How does a small helical protein grip a surface that is partly greasy and partly charged? The target here, a toxin from Hyphomonadaceae, offers a helix rich in arginine, a loop carrying alanine and isoleucine, and a strand presenting tyrosine. A binder has to cover the nonpolar parts while finding partners for the polar groups among them.

Target sequence: MTSLRLTDDARRDLADIRAYTLGMHGRTQADRYMRVLREGLKTLRQHPAIGYPVEDIHPGYRCYQISFHRVFYKIFDDAIAVVAILHQSQLPESQFEERGFTDPNSPPEKDQT

Starting binder, with 76 residues: SSFFPSYDRRLRRLLAAMNRLYYRFLARRDDDDDDDDASKRVAAIYEAFLAAVLAQNTPAARRSFERMVRLLRSLQ

Co-folded model of the target and the binder:
Amino acid sequence: MTSLRLTDDARRDLADIRAYTLGMHGRTQADRYMRVLREGLKTLRQHPAIGYPVEDIHPGYRCYQISFHRVFYKIFDDAIAVVAILHQSQLPESQFEERGFTDPNSPPEKDQT
Amino acid sequence: SSFFPSYDRRLRRLLAAMNRLYYRFLARRDDDDDDDDASKRVAAIYEAFLAAVLAQNTPAARRSFERMVRLLRSLQ
């Protein structure tokens, strides 16, 4: 039973993407784009290996691009932890420094729900 | 992990190009459109493409990508 979980930072990234798209393109386009992101996350949940390893960021992290955003994640035994959802123009190194990383052998934190 | 599957550069480029087409198609459609013939054909080609990428079968992935291009052109 594979679950996909978002850290608090990744959840905030989704909210920021919706707010930006809403302000720039209106509600219809924001709803459509958020559906695209949800469909891409569904693909990632069903095919965790489809992402590309990003060794230069940290060992064990992978990246999967959904439309204009890159999803950074780690695979545990029975879960996928999404740690960031960044626009393709963003530099991921500074965001990973600011956020810290979840230990891949630890369960997700309780306060992330 | 001591083992990470990695795609060669051509598979990575094909995946990026296919995902640009696929997610653009999804973004232009409403939920009411999901069951039409075009959406079903797009989904089937995308599923075949993902299977080829996961099997690291570049020729099959390229064929599925070319089928997607032809299908989307025909829907214009």

All structures and binding outcomes here are computational estimates, and none has been measured. Each candidate is made from the current lead, initially the starting binder, and compared with it. Substitutions are always in the binder and carry forward only when a candidate becomes the lead.

How would you rate proline in place of Leu26 for affinity: positive, negative or null?

Result: Strongly negative, by prediction. Leu26, in the binder's first helix, rests against the target's Glu39, whereas the proline version cannot be placed reliably on the target. Proline lacks the amide hydrogen that a helix uses for hydrogen bonding, so it may distort this binding segment.

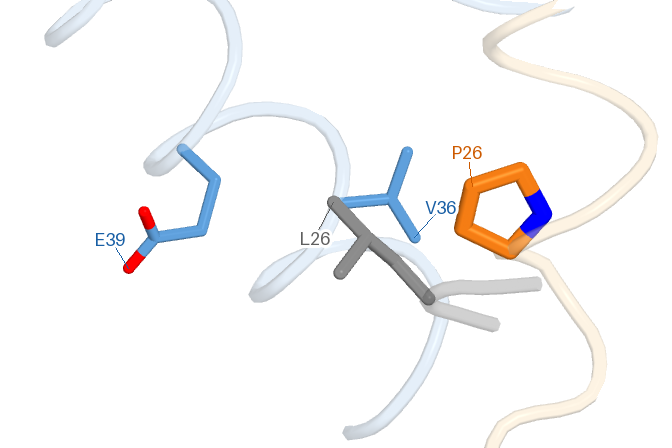
Proline in place of Leu26 near the target's Val36 and Glu39, with the old side chain gray, the new one orange and target residues blue. Each close-up shows one of several predicted models, with close polar atoms joined by dashes; only those that persist from model to model count as bonds in the text.

Suppose the binder had leucine in place of Tyr7, tryptophan in place of Tyr23 and isoleucine in place of Leu54. Would it bind more poorly?

Result: Yes, it is predicted to. Tyr23, in the first helix, lies against the target's Val36, Gly40, Ile66 and Ser67 and hydrogen bonds to its Tyr64. Tryptophan keeps the packing but loses that bond. In the second helix, Ile54 retains the target's His47 but gives up Leu54's contact with Ala49 and Ile50. Either loss could matter, while position 7 has no stable contact before or after.

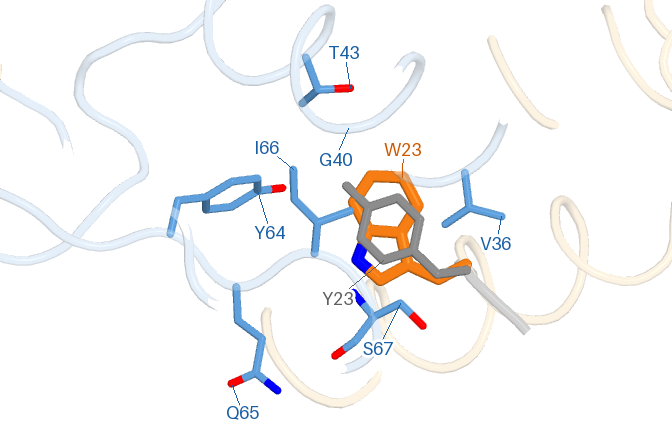
Tryptophan in place of Tyr23, with target residues including Val36, Gly40, Tyr64 and Ile66.

Is arginine in place of Phe3 an upgrade?

Result: Yes, a predicted upgrade, and this candidate becomes the current lead. Neither side chain at this position in the N-terminal loop holds on to the target. Farther away, binder Leu26 gains a backbone hydrogen bond with the target's Arg35, but local contacts do not explain the improvement.

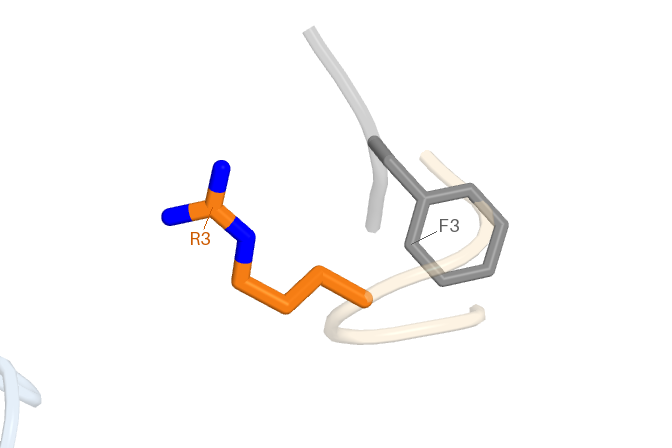
Arginine in place of Phe3, with the old binder overlaid on the new pose and no target residue near enough to draw.

How does a candidate with valine in place of Tyr7 and tryptophan in place of Asp30 compare with the current lead?

Result: It falls far short in predicted affinity. In the current lead, Tyr7 hydrogen bonds to the backbone of the target's Ala49 and leans on Ile50; valine only grazes them. Asp30, in the loop after the first helix, forms a salt bridge with the target's Arg32. Tryptophan can lie against that arginine but cannot balance its charge. Binder Asp31 also loses its salt bridge to the target's Arg35, so the damage may have several sources.

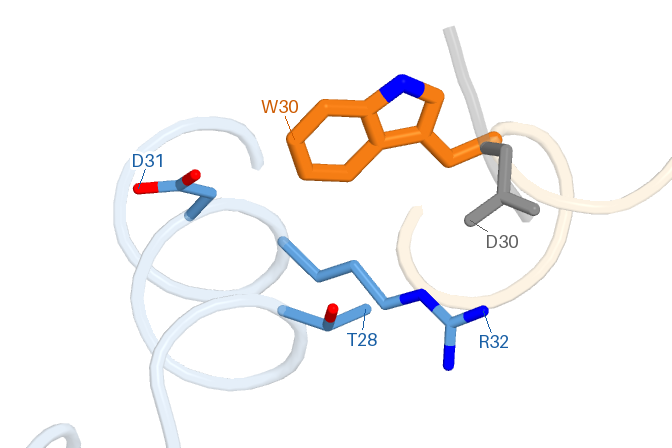
Tryptophan in place of Asp30, with the target's Thr28, Asp31 and Arg32.

Is binding worse or better with phenylalanine in place of Tyr7 and leucine in place of Glu47?

Result: Worse, as modelled. Phenylalanine packs against the target's Ala49 and Ile50 but, lacking a hydroxyl, drops the hydrogen bond to Ala49. Binder Glu47, in the second helix, hydrogen bonds to the target's His47, which leucine does not engage. Both substitutions remove a polar link, and their costs cannot be separated.

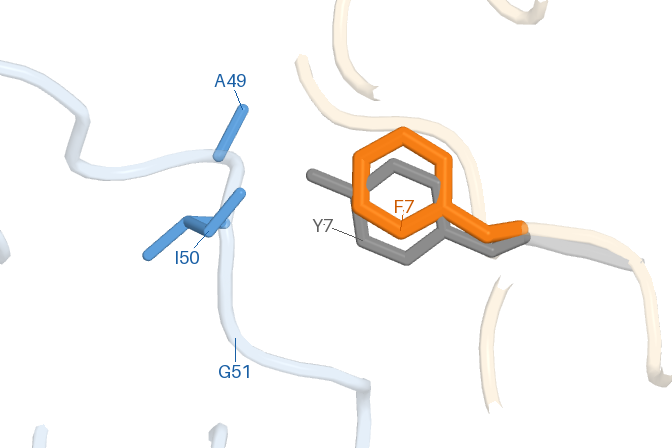
Phenylalanine in place of Tyr7, with the target's Ala49, Ile50 and Gly51.

Would you rate threonine in place of Ser6, glutamine in place of Arg12 and glycine in place of Arg24 as positive, negative or null?

Result: Null, most likely, since predicted affinity hardly moves, and the lead stands. Threonine gives up Ser6's contact with the target's Pro53, and glutamine loses the packing and hydrogen bond that Arg12 makes with the target's Tyr52. Position 24 has no lasting contact either way. The lost interactions appear dispensable in this setting.

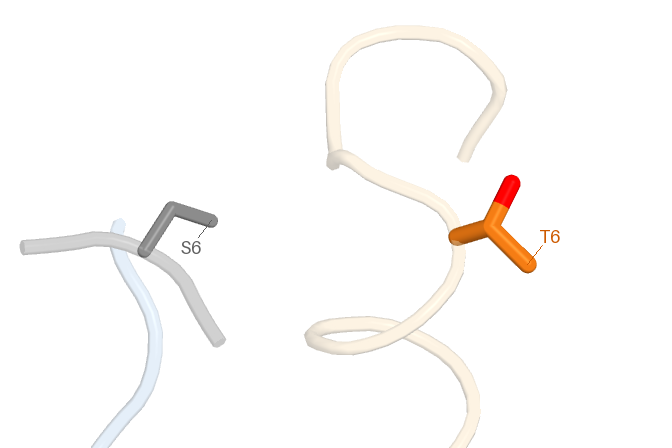
Threonine in place of Ser6, with the old binder overlaid on the new pose and no target residue within drawing range.

Suppose phenylalanine stood in place of Tyr7 and alanine in place of Tyr23. Would this make a poorer binder?

Result: Yes, a much poorer one is predicted, with no dependable bound arrangement. The earlier candidate carrying Phe7 still docks, which casts suspicion on Ala23. Its methyl group could hardly replace a ring that spans the target's Val36, Gly40 and Ile66 and hydrogen bonds to Tyr64.

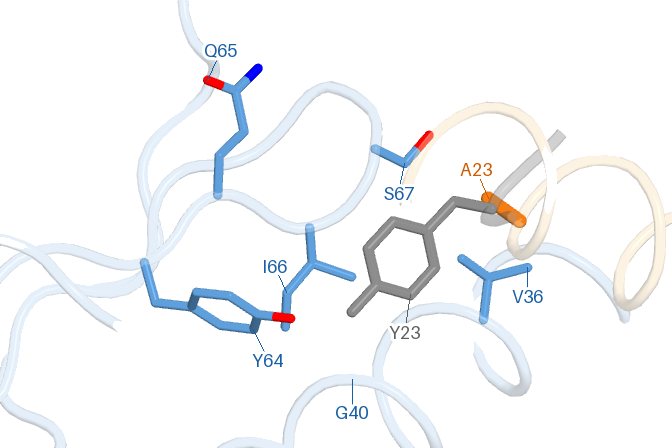
Alanine in place of Tyr23, with target residues including Val36, Gly40, Tyr64 and Ile66.

Is valine in place of Leu50, together with phenylalanine in place of Val53, an upgrade?

Result: Yes, the prediction is an upgrade, and both pass into the current lead. These second-helix positions touch the target's Ile50 before and after, and binder Val50 also meets the target's His47. Shrinking one nonpolar side chain while enlarging its neighbour may fit this patch better. Elsewhere, binder Asp34 gains a salt bridge to the target's Arg35, while Tyr7 stops packing against the target's Ile50.

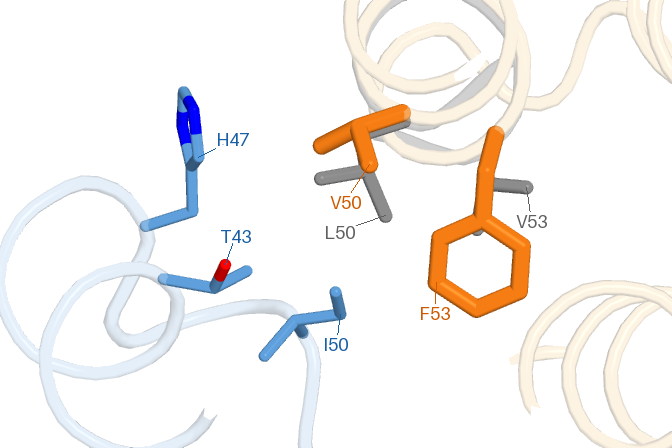
Valine in place of Leu50 and phenylalanine in place of Val53, with the target's Thr43, His47 and Ile50.

How does valine in place of Leu15 compare with the current lead in affinity?

Result: It is expected to fall well short. Leu15 reaches from the first helix to the target's Ile50, and the shorter valine does not. Binder Leu54 also leaves that isoleucine, and the hydrogen bonds from binder Tyr7 and Asn19 to the target's Ala49 and Tyr64 disappear. Leucine's reach seems to help seat the surrounding interface.

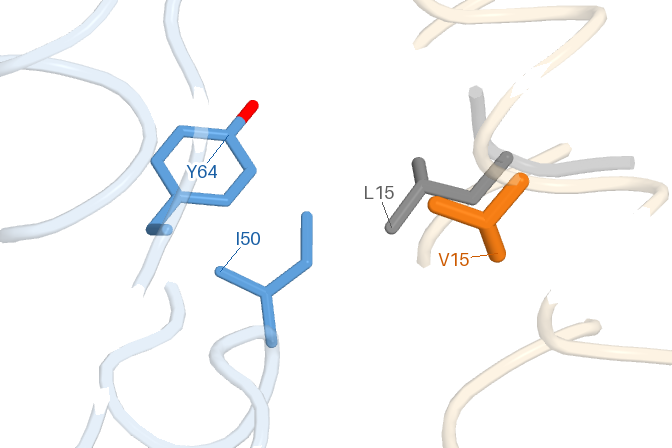
Valine in place of Leu15, with the target's Ile50 and Tyr64.

Is binding worse or better with arginine in place of both Phe4 and Leu15?

Result: Much worse, by computation. Position 4 makes no persistent contact in either form. Arg15 trades leucine's packing on the target's Ile50 for a hydrogen bond to its backbone, and binder Asn19 again loses the target's Tyr64. A charged group probably suits this greasy spot poorly, although Arg4 may share the blame.

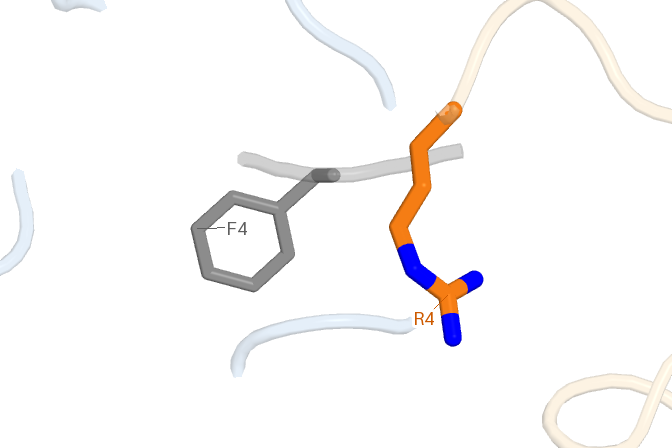
Arginine in place of Phe4, with the old binder overlaid on the new pose and no target residue close enough to show.

What rating fits isoleucine in place of Pro5, valine in place of Asp34 and aspartate in place of Ala51: positive, negative or null?

Result: Negative, according to the prediction. Valine removes the salt bridge from binder loop residue Asp34 to the target's Arg35. Ile5 and Asp51, at positions previously out of contact, merely brush the target's Pro53 and His47, respectively. The lost charge pair is one plausible cause, but it is not tested alone.

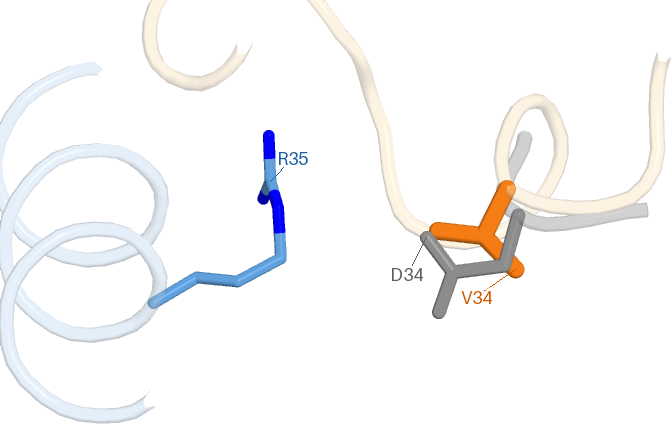
Valine in place of Asp34, with the target's Arg35.

Suppose glutamine were present in place of Ser1. Would the binder become poorer?

Result: No, it is predicted to be about as good as before, and the lead is retained. Neither residue settles against the target, as might be expected of polar side chains at a chain's tip.

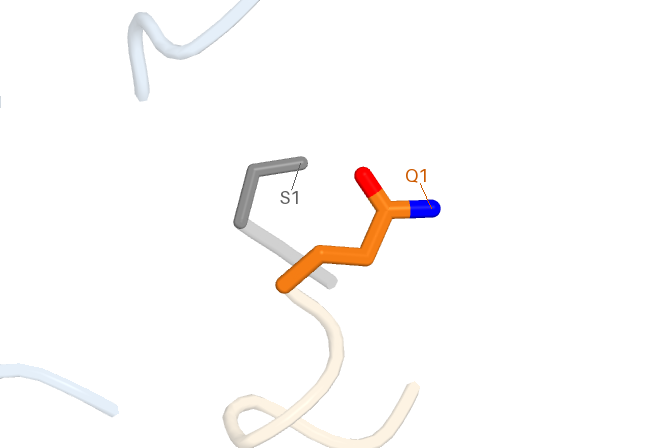
Glutamine in place of Ser1, with the old binder overlaid on the new pose and no target residue near enough to appear.

Is it an upgrade to have aspartate in place of Phe4, isoleucine in place of Val50 and leucine in place of Phe65?

Result: No, more of a sidegrade in the modelling, so none is kept. Asp4 makes a new salt bridge with the target's Arg62, and binder Ser6 picks up the target's Gly51, Tyr52 and Arg62. However, binder positions 50 and 54 lose the target's Ile50, and Tyr7 loses its bond to Ala49. Position 65, in the third helix, stays out of contact. Gains and losses may simply cancel.

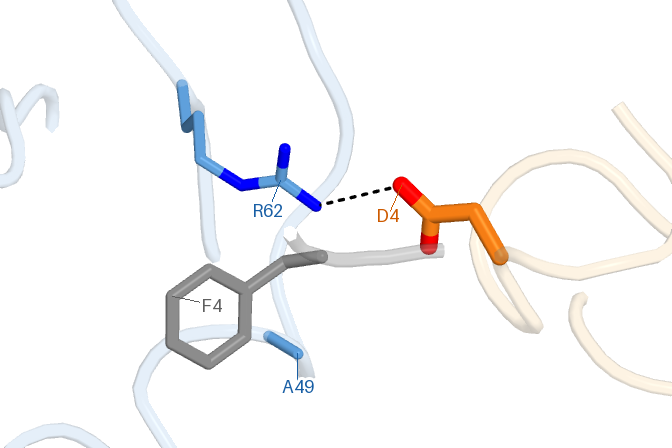
Aspartate in place of Phe4, with the old binder overlaid on the new pose and the target's Ala49 and Arg62 drawn.

How does threonine in place of Tyr23 measure up to the current lead?

Result: It falls far below it in computed affinity. Threonine keeps contact with the target's Val36 but abandons Gly40, Ile66, Ser67 and the hydrogen bond to Tyr64. This lone substitution suggests that a hydroxyl is not enough without the large ring that fills the space and positions it.

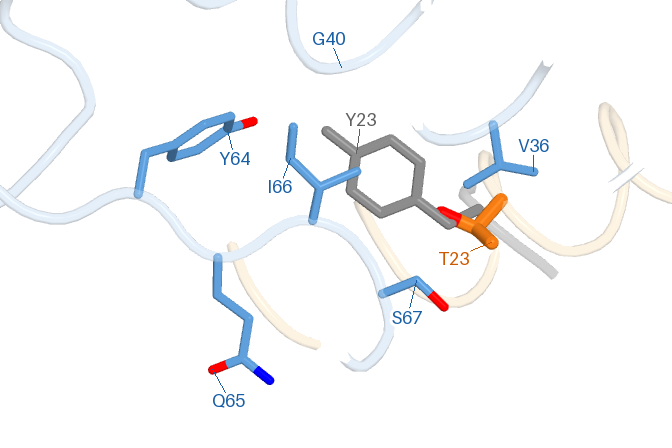
Threonine in place of Tyr23, with target residues including Val36, Tyr64, Ile66 and Ser67.

Is binding worse or better with arginine in place of Tyr7 and histidine in place of Asn19?

Result: Worse, the model predicts. Histidine preserves Asn19's hydrogen bond from the first helix to the target's Tyr64 and adds packing there. Yet Arg7 forfeits the bond to the target's Ala49, and binder Leu15 slips off the target's Ile50. The bulkier histidine might displace Leu15, but either substitution could be responsible.

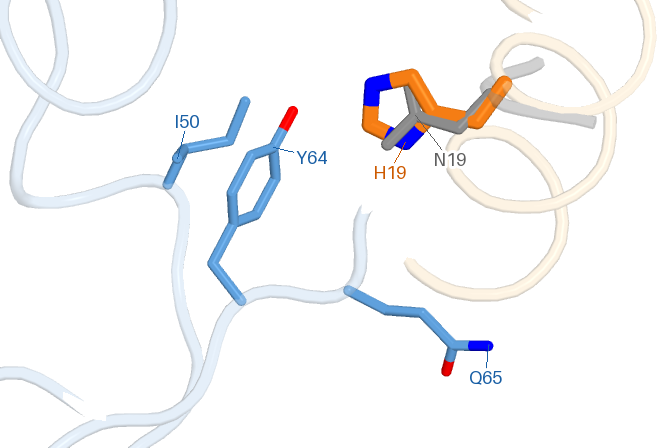
Histidine in place of Asn19, with the target's Ile50, Tyr64 and Gln65.

How do tyrosine in place of Ala27, valine in place of Arg29 and phenylalanine in place of Tyr46 rate: positive, negative or null?

Result: Positive, by prediction, and the candidate becomes the current lead. Near the end of the first helix, Ala27 only skims the target's Arg32 and Val36, whereas tyrosine packs against both, adds Tyr33 and hydrogen bonds to Gln29. Val29 replaces Arg29's glancing contacts with a backbone hydrogen bond to the target's Arg35 and removes a positive charge near the target's arginines. In the second helix, Phe46 exchanges a hydrogen bond to the target's Tyr64 for packing on Thr43. Binder Asp34 loses its salt bridge. The broader coverage by Tyr27 is an attractive explanation, though no substitution is isolated.

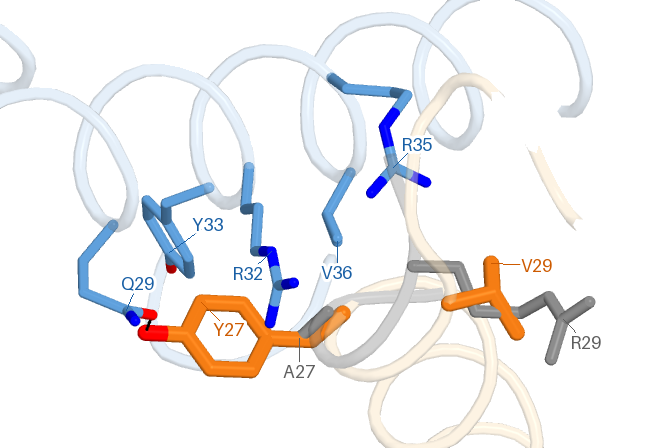
Tyrosine in place of Ala27 and valine in place of Arg29, with the target's Gln29, Arg32, Tyr33, Arg35 and Val36.

Suppose the binder had histidine in place of Tyr23, alanine in place of Val29 and methionine in place of Phe46. Would it be a poorer binder?

Result: Yes, a far poorer one is expected. His23 still touches the target's Val36, Ile66 and Ser67, and hydrogen bonds to the Ser67 backbone, but it loses Gly40 and Tyr64. Met46 lets go of the target's Thr43, while Ala29 preserves the backbone bond to Arg35. The smaller ring at position 23 is a likely contributor, given the other replacements there.

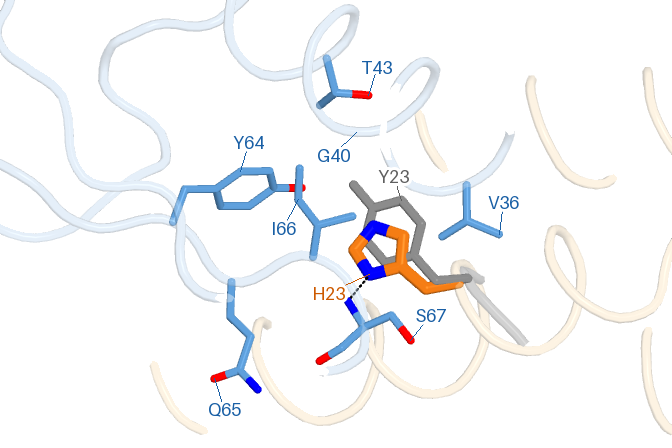
Histidine in place of Tyr23, with target residues including Val36, Gly40, Tyr64, Ile66 and Ser67.

The best design overall carries Arg3, Tyr27, Val29, Phe46, Val50 and Phe53. It is predicted to bind far better than the starting binder, with a confidently modelled interface.

Final sequence: SSRFPSYDRRLRRLLAAMNRLYYRFLYRVDDDDDDDDASKRVAAIFEAFVAAFLAQNTPAARRSFERMVRLLRSLQ

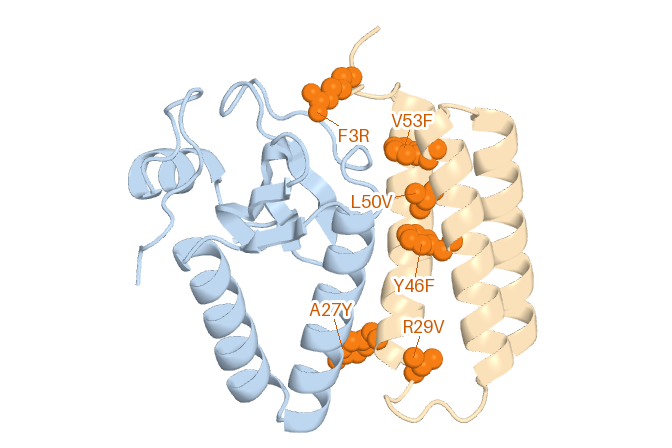
The final complex, with the target pale blue, the binder pale orange and side chains that differ from the start as orange spheres.

What does this target want from a binder? The predictions favor tyrosine at binder position 23, covering the target's Val36, Gly40 and Ile66 while hydrogen bonding to Tyr64. They also favor nonpolar side chains around the target's Ile50, supplied by binder Leu15, Val50, Phe53 and Leu54. Tyr27 and Phe46 extend the packing along the target's helix, though their individual worth is unresolved.

Around this core, the favored designs keep polar partners: binder Tyr7 for the target's Ala49 backbone, Asn19 for Tyr64, Glu47 for His47, and Asp30 and Asp31 for Arg32 and Arg35. Support for these comes from contacts and combined substitutions, so it is less direct. The predictions argue against proline at binder position 26, a shorter or charged residue at 15, and any of the tested replacements for Tyr23.